How a nanobody's side chains meet one face of ComK

The target is ComK, the competence protein, from an unclassified Ammoniphilus; the sequence used may be only one domain of it. In Bacillus subtilis, ComK is the master regulator that switches on the genes for taking up DNA.

Target sequence: MAAEPILVKDRGEATRLILFDEEKILPYTTHRFVNQLFQLFFLDLVSIQQYVQERISKKQLLPIPISPQQVIFPLRKQSHDELRTRGFLWVMHRQIDQVSSFRAKMNHSEIVLLNGQRILVPYTARFVQQQIRDSYYIEFCFQHTPLQFPQSLRPSLSGQAIAAAPTELQVELLRIAESIRKYASR

The site is a mostly greasy surface with a few polar landmarks. A loop holding F42, L43 and D44 leads into a helix with V46, S47, I48, Q50, Y51 and E54. Beside them lie F142, the strand residues I66 and S67, and a loop running from L147 through F149 and P150 to L153. D44 and E54 supply negative charge, and R55 adds a positive one nearby.

The binder is a nanobody of 125 residues, numbered here sequentially along its chain. At the start, CDR3 covered most of the greasy surface, while S52, A53 and S54 in CDR2 gathered around the target's D44. No measured affinities support anything below: the structures and the outcomes alike are computed.

Starting design: DVQLVESGGGLVQPGGSLRLSCAASGRTLSIYAVGWFRQAPGKAREFVVAISASGITKDAVSLEGRFTISRDNAKNTVYLQINSLRPEDTAVYYCASGRVFFRRLLQNPGAYSYWGQGTLVTVSS

Computed backbone of the complex, before any changes:
Amino acid sequence: MAAEPILVKDRGEATRLILFDEEKILPYTTHRFVNQLFQLFFLDLVSIQQYVQERISKKQLLPIPISPQQVIFPLRKQSHDELRTRGFLWVMHRQIDQVSSFRAKMNHSEIVLLNGQRILVPYTARFVQQQIRDSYYIEFCFQHTPLQFPQSLRPSLSGQAIAAAPTELQVELLRIAESIRKYASR
Amino acid sequence: DVQLVESGGGLVQPGGSLRLSCAASGRTLSIYAVGWFRQAPGKAREFVVAISASGITKDAVSLEGRFTISRDNAKNTVYLQINSLRPEDTAVYYCASGRVFFRRLLQNPGAYSYWGQGTLVTVSS
Repeated sequence: MAAEPILVKDRGEATRLILFDEEKILPYTTHRFVNQLFQLFFLDLVSIQQYVQERISKKQLLPIPISPQQVIFPLRKQSHDELRTRGFLWVMHRQIDQVSSFRAKMNHSEIVLLNGQRILVPYTARFVQQQIRDSYYIEFCFQHTPLQFPQSLRPSLSGQAIAAAPTELQVELLRIAESIRKYASR
Repeated sequence: DVQLVESGGGLVQPGGSLRLSCAASGRTLSIYAVGWFRQAPGKAREFVVAISASGITKDAVSLEGRFTISRDNAKNTVYLQINSLRPEDTAVYYCASGRVFFRRLLQNPGAYSYWGQGTLVTVSS
């Protein structure tokens, strides 16, 4: 999974959602998408963020474990010269094939996903590699703590925090969340 | 070390109300889940109500919304408001805190690392 902020004419900021087998344009921001995803997985984000901060000693761009094998981490998405999109790019660490410097732009790198799709980001390859290492470390910590694993944690609309999403969008979000959960085997 | 101290228990008449307090020392409660559990004599401990670190509450459906949890971060204290008290609410009430990543686990006593010693609530005419 990767969720990329994009601009859509006459609509404003939207989400380009990249899944293993498909791509979708969602009519809302990556922030709204990820927030709803967290609710579908019943995350207590305050508890998780505090845990992550204690382990990797940073305050921003925190990797978020959503399951024992699935961690997503944010990167700023800057278009040319300014922040036209306000949302973050969100990438699942285990869906990244490689990261390489993008020679045509200073301090840029290209993320290549396992499905072959490419994402240009305004960070050095070294910086992105560190975010990936942090994500793998958090995955390890999350799997090896005395915390309860959500063995029966299927995404569910009974999460109650999705009151702002329309009914049709709620069903689609649940389908997307189930697709993301299936990537745990990767 | 984290220590939790419950207070506010006592004897009340049926239909009355009571407010229990859980004061913490050694760590702030604002970043932890806090749960209230109770145990009547000769019975298993049961879940009453909890509040997650993000402020989402969960209560036991069988208690019909008579139990409300709130948090005062400035006092590092969590409260349990009990309304419409019944004789079957007679129990020792325990406060517990822990790092709970998933809201589905708020009712699970195994999710909580620290427990108070309890405060007795007796409902009798």

The first trial was F102S, in the middle of CDR3. Binding to the target dropped steeply, per model, and the start stayed the best design so far. F102 had sat among the target's L43, F142, P150 and L153. With serine there, the modelling settled on no reliable placement, so there are no new contacts to compare. Serine is small and polar, and probably could not fill that greasy space.

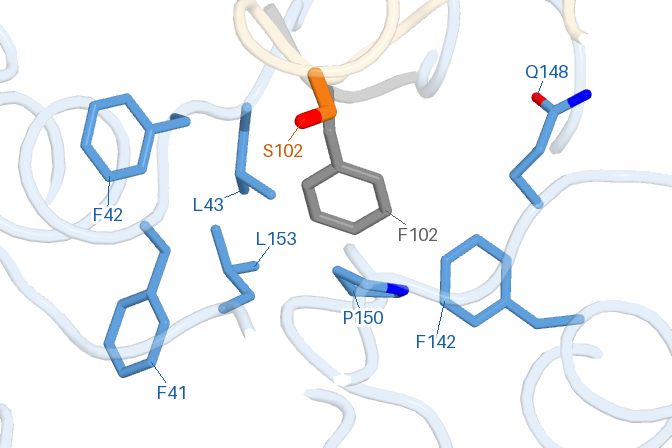
F102S, with the old side chain in gray, the new one in orange and the target's F41, F42, L43, F142, Q148, P150 and L153 in blue, the variant laid onto the earlier design's pose. Here and below, any dashes link polar atoms that lie close in one sampled model; the text counts only contacts that most of the models share.

The second trial was R99F, near the start of CDR3. Its effect on predicted binding was strongly unfavorable, and the swap was dropped. R99 had touched the target's Y51 and formed a salt bridge with E54, although it also sat close to the like-charged R55. The phenylalanine variant gave no dependable pose. The likely cost was the positive charge, which phenylalanine cannot supply to E54.

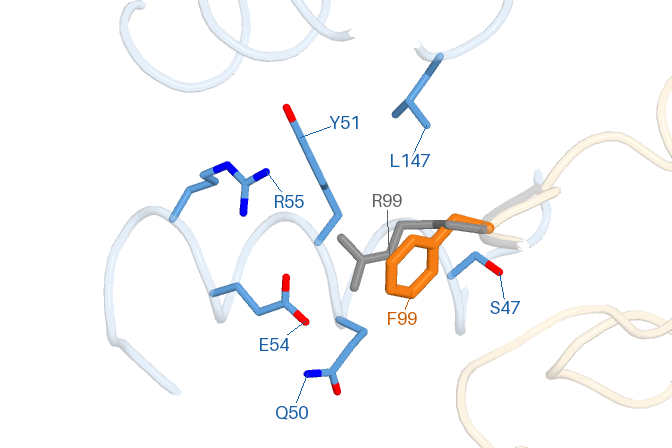
R99F laid onto the earlier design's pose, with the target's S47, Q50, Y51, E54, R55 and L147.

The third trial joined a CDR2 swap to a CDR3 one, A53P+F102L. What it did to predicted binding, relative to the best design so far, was reduce it severely, and neither swap was kept. A53 had made a backbone hydrogen bond to the target's D44 and touched V46; F102 held the greasy contacts described above. Again no trustworthy pose emerged. Because the two changes came together, the loss cannot be assigned to either.

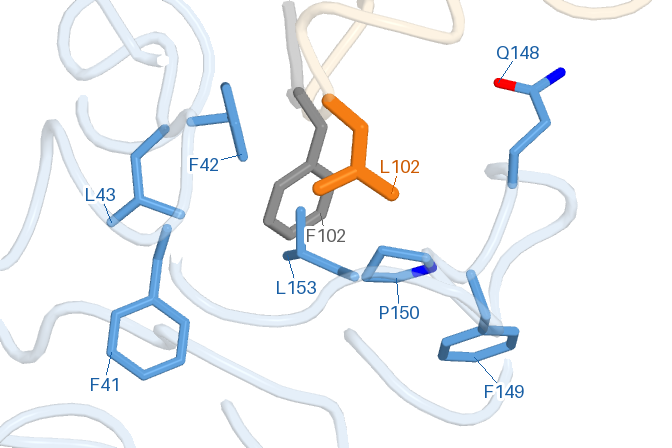
F102L laid onto the earlier design's pose, with the target's F41, F42, L43, Q148, F149, P150 and L153.

The fourth trial was I31T+R103Y, one swap in CDR1 and one in CDR3. Versus the best design so far, it was predicted to bind better, and both swaps were carried forward. Position 31 moved from touching the target's Q50 to touching V46. At 103, arginine had bonded to Q39 and to the backbone of L43 while lying on F42. Tyrosine kept the backbone pairing with F42, bonded to the backbone of Q39 and lay against both F42 and L43. An aromatic ring probably suits those two greasy residues, though this trial does not separate the two swaps.

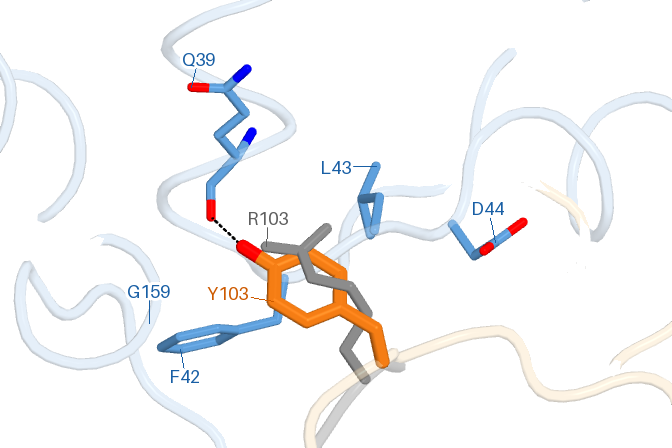
R103Y, with the target's Q39, F42, L43, D44 and G159.

The fifth trial was R99Y+Y103A, both in CDR3. Binding to the target dropped, per model, and the best design so far was unchanged. Y99 touched the target's S47, Q50, Y51 and E54 and hydrogen-bonded to E54, but the salt bridge was gone. A103 kept only the backbone pairing with F42. The binder's R27 picked up a salt bridge with E54, without rescuing the prediction. Lost charge at 99 and lost bulk at 103 are both plausible causes, and the pair leaves them tangled.

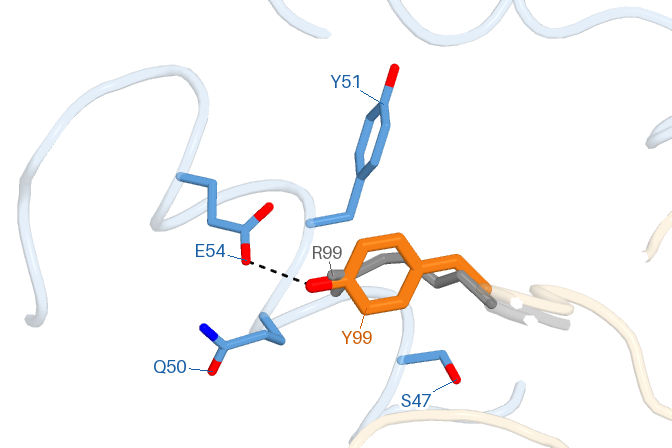
R99Y, with the target's S47, Q50, Y51 and E54.

The sixth trial was F102Y, returning to the middle of CDR3. Its effect on predicted binding was favorable, and it was carried forward. F102 had touched the target's L43, F142, F149 and L153. Y102 kept all four, added P150 and gained a hydrogen bond to the backbone of I66. Tyrosine keeps the aromatic ring and adds a polar group, which may explain the gain.

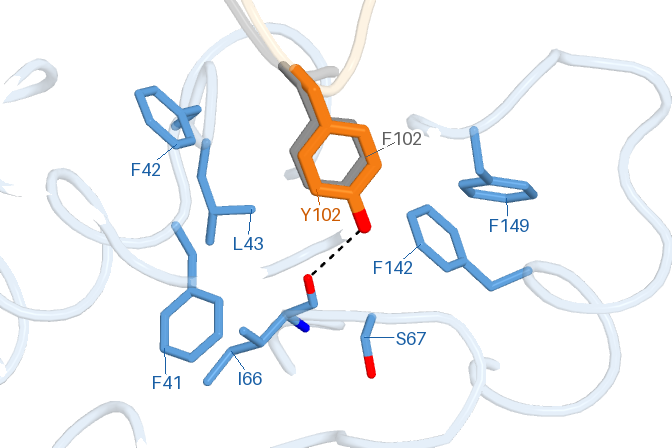
F102Y, with the target's F41, F42, L43, I66, S67, F142 and F149.

The seventh trial was S52L, in CDR2. What it did to predicted binding, relative to the best design so far, was reduce it sharply, so S52 stayed. The serine had hydrogen-bonded to the target's D44; the leucine merely rested against it. Contacts also vanished elsewhere, including Y102 with F142 and the hydrogen bond from Y103 to the backbone of Q39. A greasy side chain is probably a poor partner for the acidic D44.

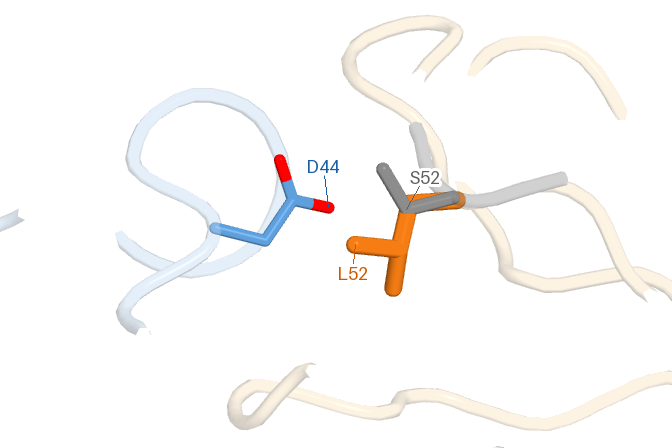
S52L, with the target's D44.

The eighth trial was R99Y+Y103R, a second pairing at these two CDR3 positions. Versus the best design so far, it was predicted to bind worse, and neither swap was kept. Y99 again traded the salt bridge with the target's E54 for a hydrogen bond, though it also removed the crowding of like charge against R55. R103 bonded to Q39 and to the backbone of L43, but no longer lay against L43's side chain. The loss of charge at 99 is a reasonable suspect, but the trial does not isolate it.

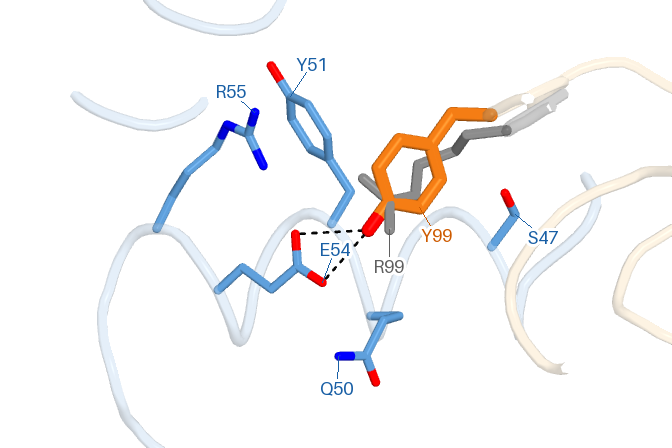
R99Y, with the target's S47, Q50, Y51, E54 and R55.

The ninth trial was F101Y, one position before Y102 in CDR3. Binding to the target dropped, per model, and F101 remained. Tyrosine kept the backbone pairing with the target's D44 and the contacts with S47, I48, Y51 and F142, and even added Q148. Meanwhile Y102 lost its hydrogen bond to the backbone of I66. The extra polar group may sit poorly in a largely greasy spot, but the contacts at 101 alone do not account for the loss.

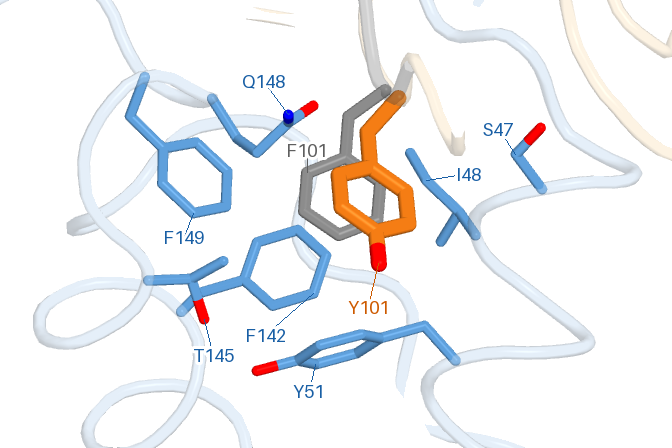
F101Y, with the target's S47, I48, Y51, F142, T145, Q148 and F149.

The tenth trial was Y102R+Y103Q, two neighbors in CDR3. Its effect on predicted binding was strongly unfavorable, and both tyrosines stayed. Y102 had held five greasy target residues, from L43 to L153; R102 touched only Q148 and bonded to the backbone of F41. Q103 kept F42 but lost L43 and the bond to Q39's backbone. Placing a charged side chain at 102 probably wasted the greasy surface, although the share due to Q103 is unknown.

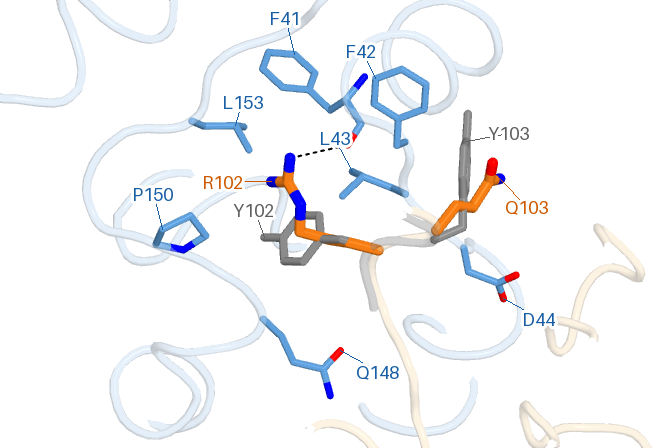
Y102R and Y103Q, with the target's F41, F42, L43, D44, Q148, P150 and L153.

The eleventh trial was Y102L. What it did to predicted binding, relative to the best design so far, was essentially nothing, so Y102 was retained. Leucine still touched the target's L43, F149, P150 and L153, but lost F142 and the hydrogen bond to I66's backbone. Bulk and greasiness may therefore count for more here than that bond. The result also cautions against blaming leucine for the failure of A53P+F102L, though the surrounding design had changed since then.

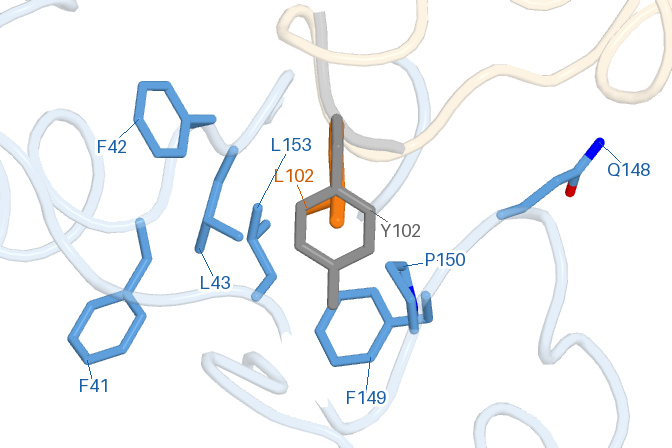
Y102L, with the target's F41, F42, L43, Q148, F149, P150 and L153.

The twelfth trial was F101I+S113D, both in CDR3. Versus the best design so far, it was predicted to bind better, and both swaps were carried forward. I101 kept the backbone pairing with the target's D44 and the contacts with S47, I48 and F142, exchanging Y51 for L147. R99 also reached L147 and moved out of R55's range. Position 113 had no steady target contact before or after. Isoleucine, smaller but still greasy, plausibly suited the site, yet a contribution from D113 cannot be excluded.

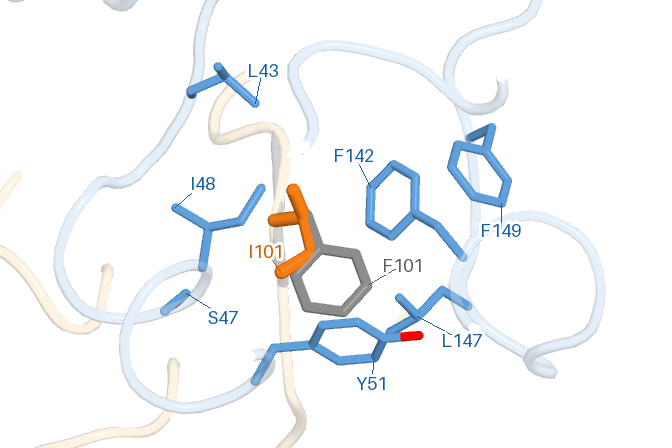
F101I, with the target's L43, S47, I48, Y51, F142, L147 and F149.

The thirteenth trial was R99Y, this time alone. Binding to the target dropped steeply, per model, and R99 stayed. Tyrosine formed several hydrogen bonds, including one to the target's E54, but gave up the salt bridge there and the contacts with S47's side chain and L147. More hydrogen bonds did not compensate, which suggests that the positive charge matters.

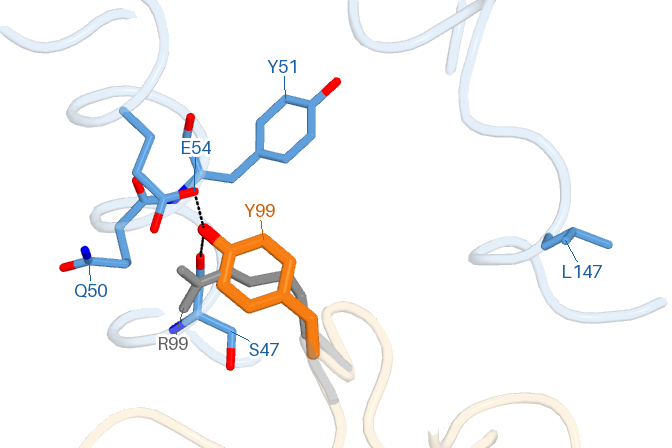
R99Y, with the target's S47, Q50, Y51, E54 and L147.

The fourteenth trial was Y32T+R104P, spanning CDR1 and CDR3. Its effect on predicted binding was unfavorable, and neither swap was kept. Y32 had only grazed the target's E54, and T32 made no steady contact. P104 still touched F42 but lost P150. R99 also let go of S47 and L147 and came back near R55. The two swaps cannot be told apart here.

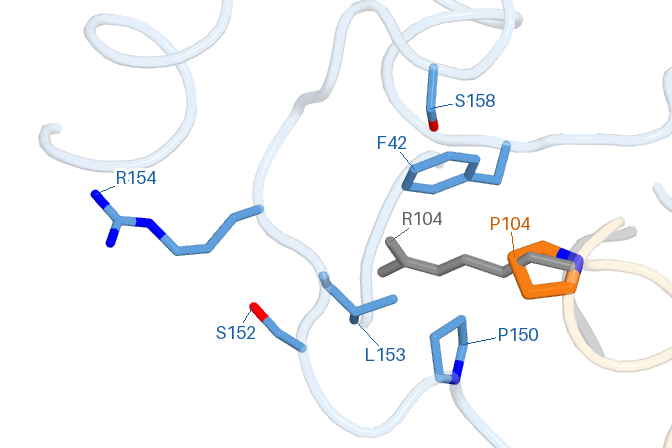
R104P, with the target's F42, P150, S152, L153, R154 and S158.

The fifteenth trial was L105P, further along CDR3. What it did to predicted binding, relative to the best design so far, was reduce it sharply, and L105 remained. Leucine had covered the target's Q148, F149 and P150; the proline variant yielded no convincing pose. Proline is smaller and stiffer than leucine, and either property could have hurt.

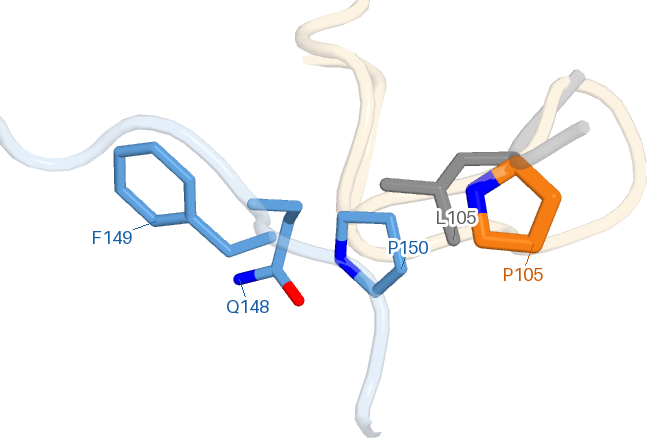
L105P laid onto the earlier design's pose, with the target's Q148, F149 and P150.

The sixteenth trial was Y103R, by itself. Versus the best design so far, it was predicted to bind far worse, so Y103 stayed. Arginine bonded to the backbones of the target's Q39 and L43 and still touched F42, but lost the side-chain contacts with L43 and D44. Nearby, R99 and I101 both lost L147. Extra hydrogen bonding apparently did not replace the aromatic ring.

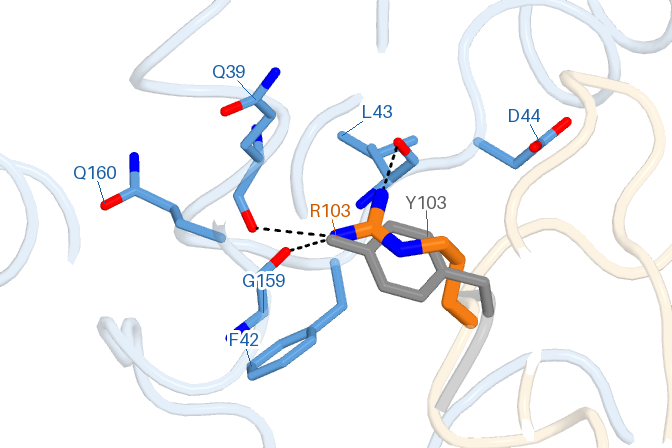
Y103R, with the target's Q39, F42, L43, D44, G159 and Q160.

The seventeenth trial was A111R, late in CDR3. Binding to the target dropped, per model, and A111 was kept. The small alanine had touched the target's Q148; arginine touched both Q148 and L147. In exchange, R99 lost L147, I101 lost S47 and R104 lost P150. A large charged side chain probably disturbed its neighbors more than it helped.

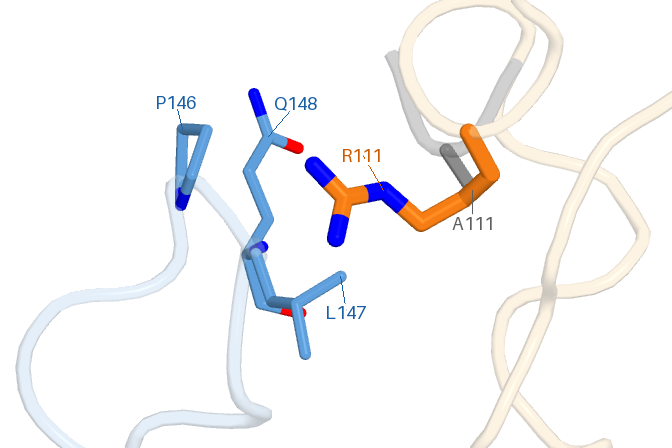
A111R, with the target's P146, L147 and Q148.

The overall best is therefore the design that emerged from the twelfth trial, carrying I31T, F101I, F102Y, R103Y and S113D. It was predicted to bind far better than the start, with a confidently modelled interface.

Final design: DVQLVESGGGLVQPGGSLRLSCAASGRTLSTYAVGWFRQAPGKAREFVVAISASGITKDAVSLEGRFTISRDNAKNTVYLQINSLRPEDTAVYYCASGRVIYYRLLQNPGAYDYWGQGTLVTVSS

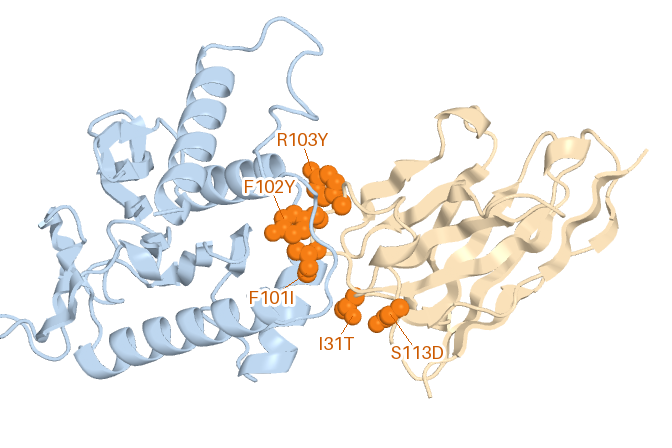
The whole final complex, with the target in pale blue, the binder in pale orange and the side chains that differ from the start as orange spheres.

For this face of ComK, the predictions favor a CDR3 that is greasy at its center and charged at one edge. Position 102 wants a bulky, largely greasy side chain against the target's L43, F149, P150 and L153: tyrosine and leucine scored alike, while serine failed. Position 103 wants an aromatic ring over F42 and L43, and arginine was clearly worse when tested alone. Position 101 tolerates little added polarity; isoleucine looks promising, with the reservation that it arrived alongside S113D. Position 105 favors leucine over proline.

Position 99 wants a positive charge facing the target's E54; neither phenylalanine nor tyrosine replaced it. In CDR2, S52 suits D44 through a hydrogen bond that leucine cannot make, and S54 bonds to the same residue but was never varied. Position 111 is best kept small. The roles of 31, 32, 53, 104 and 113 remain open, because each was changed only in company. The main things to avoid are greasy side chains facing D44, loss of charge opposite E54, and small or charged side chains at the greasy center. A longer list of hydrogen bonds is also no guarantee of a better prediction.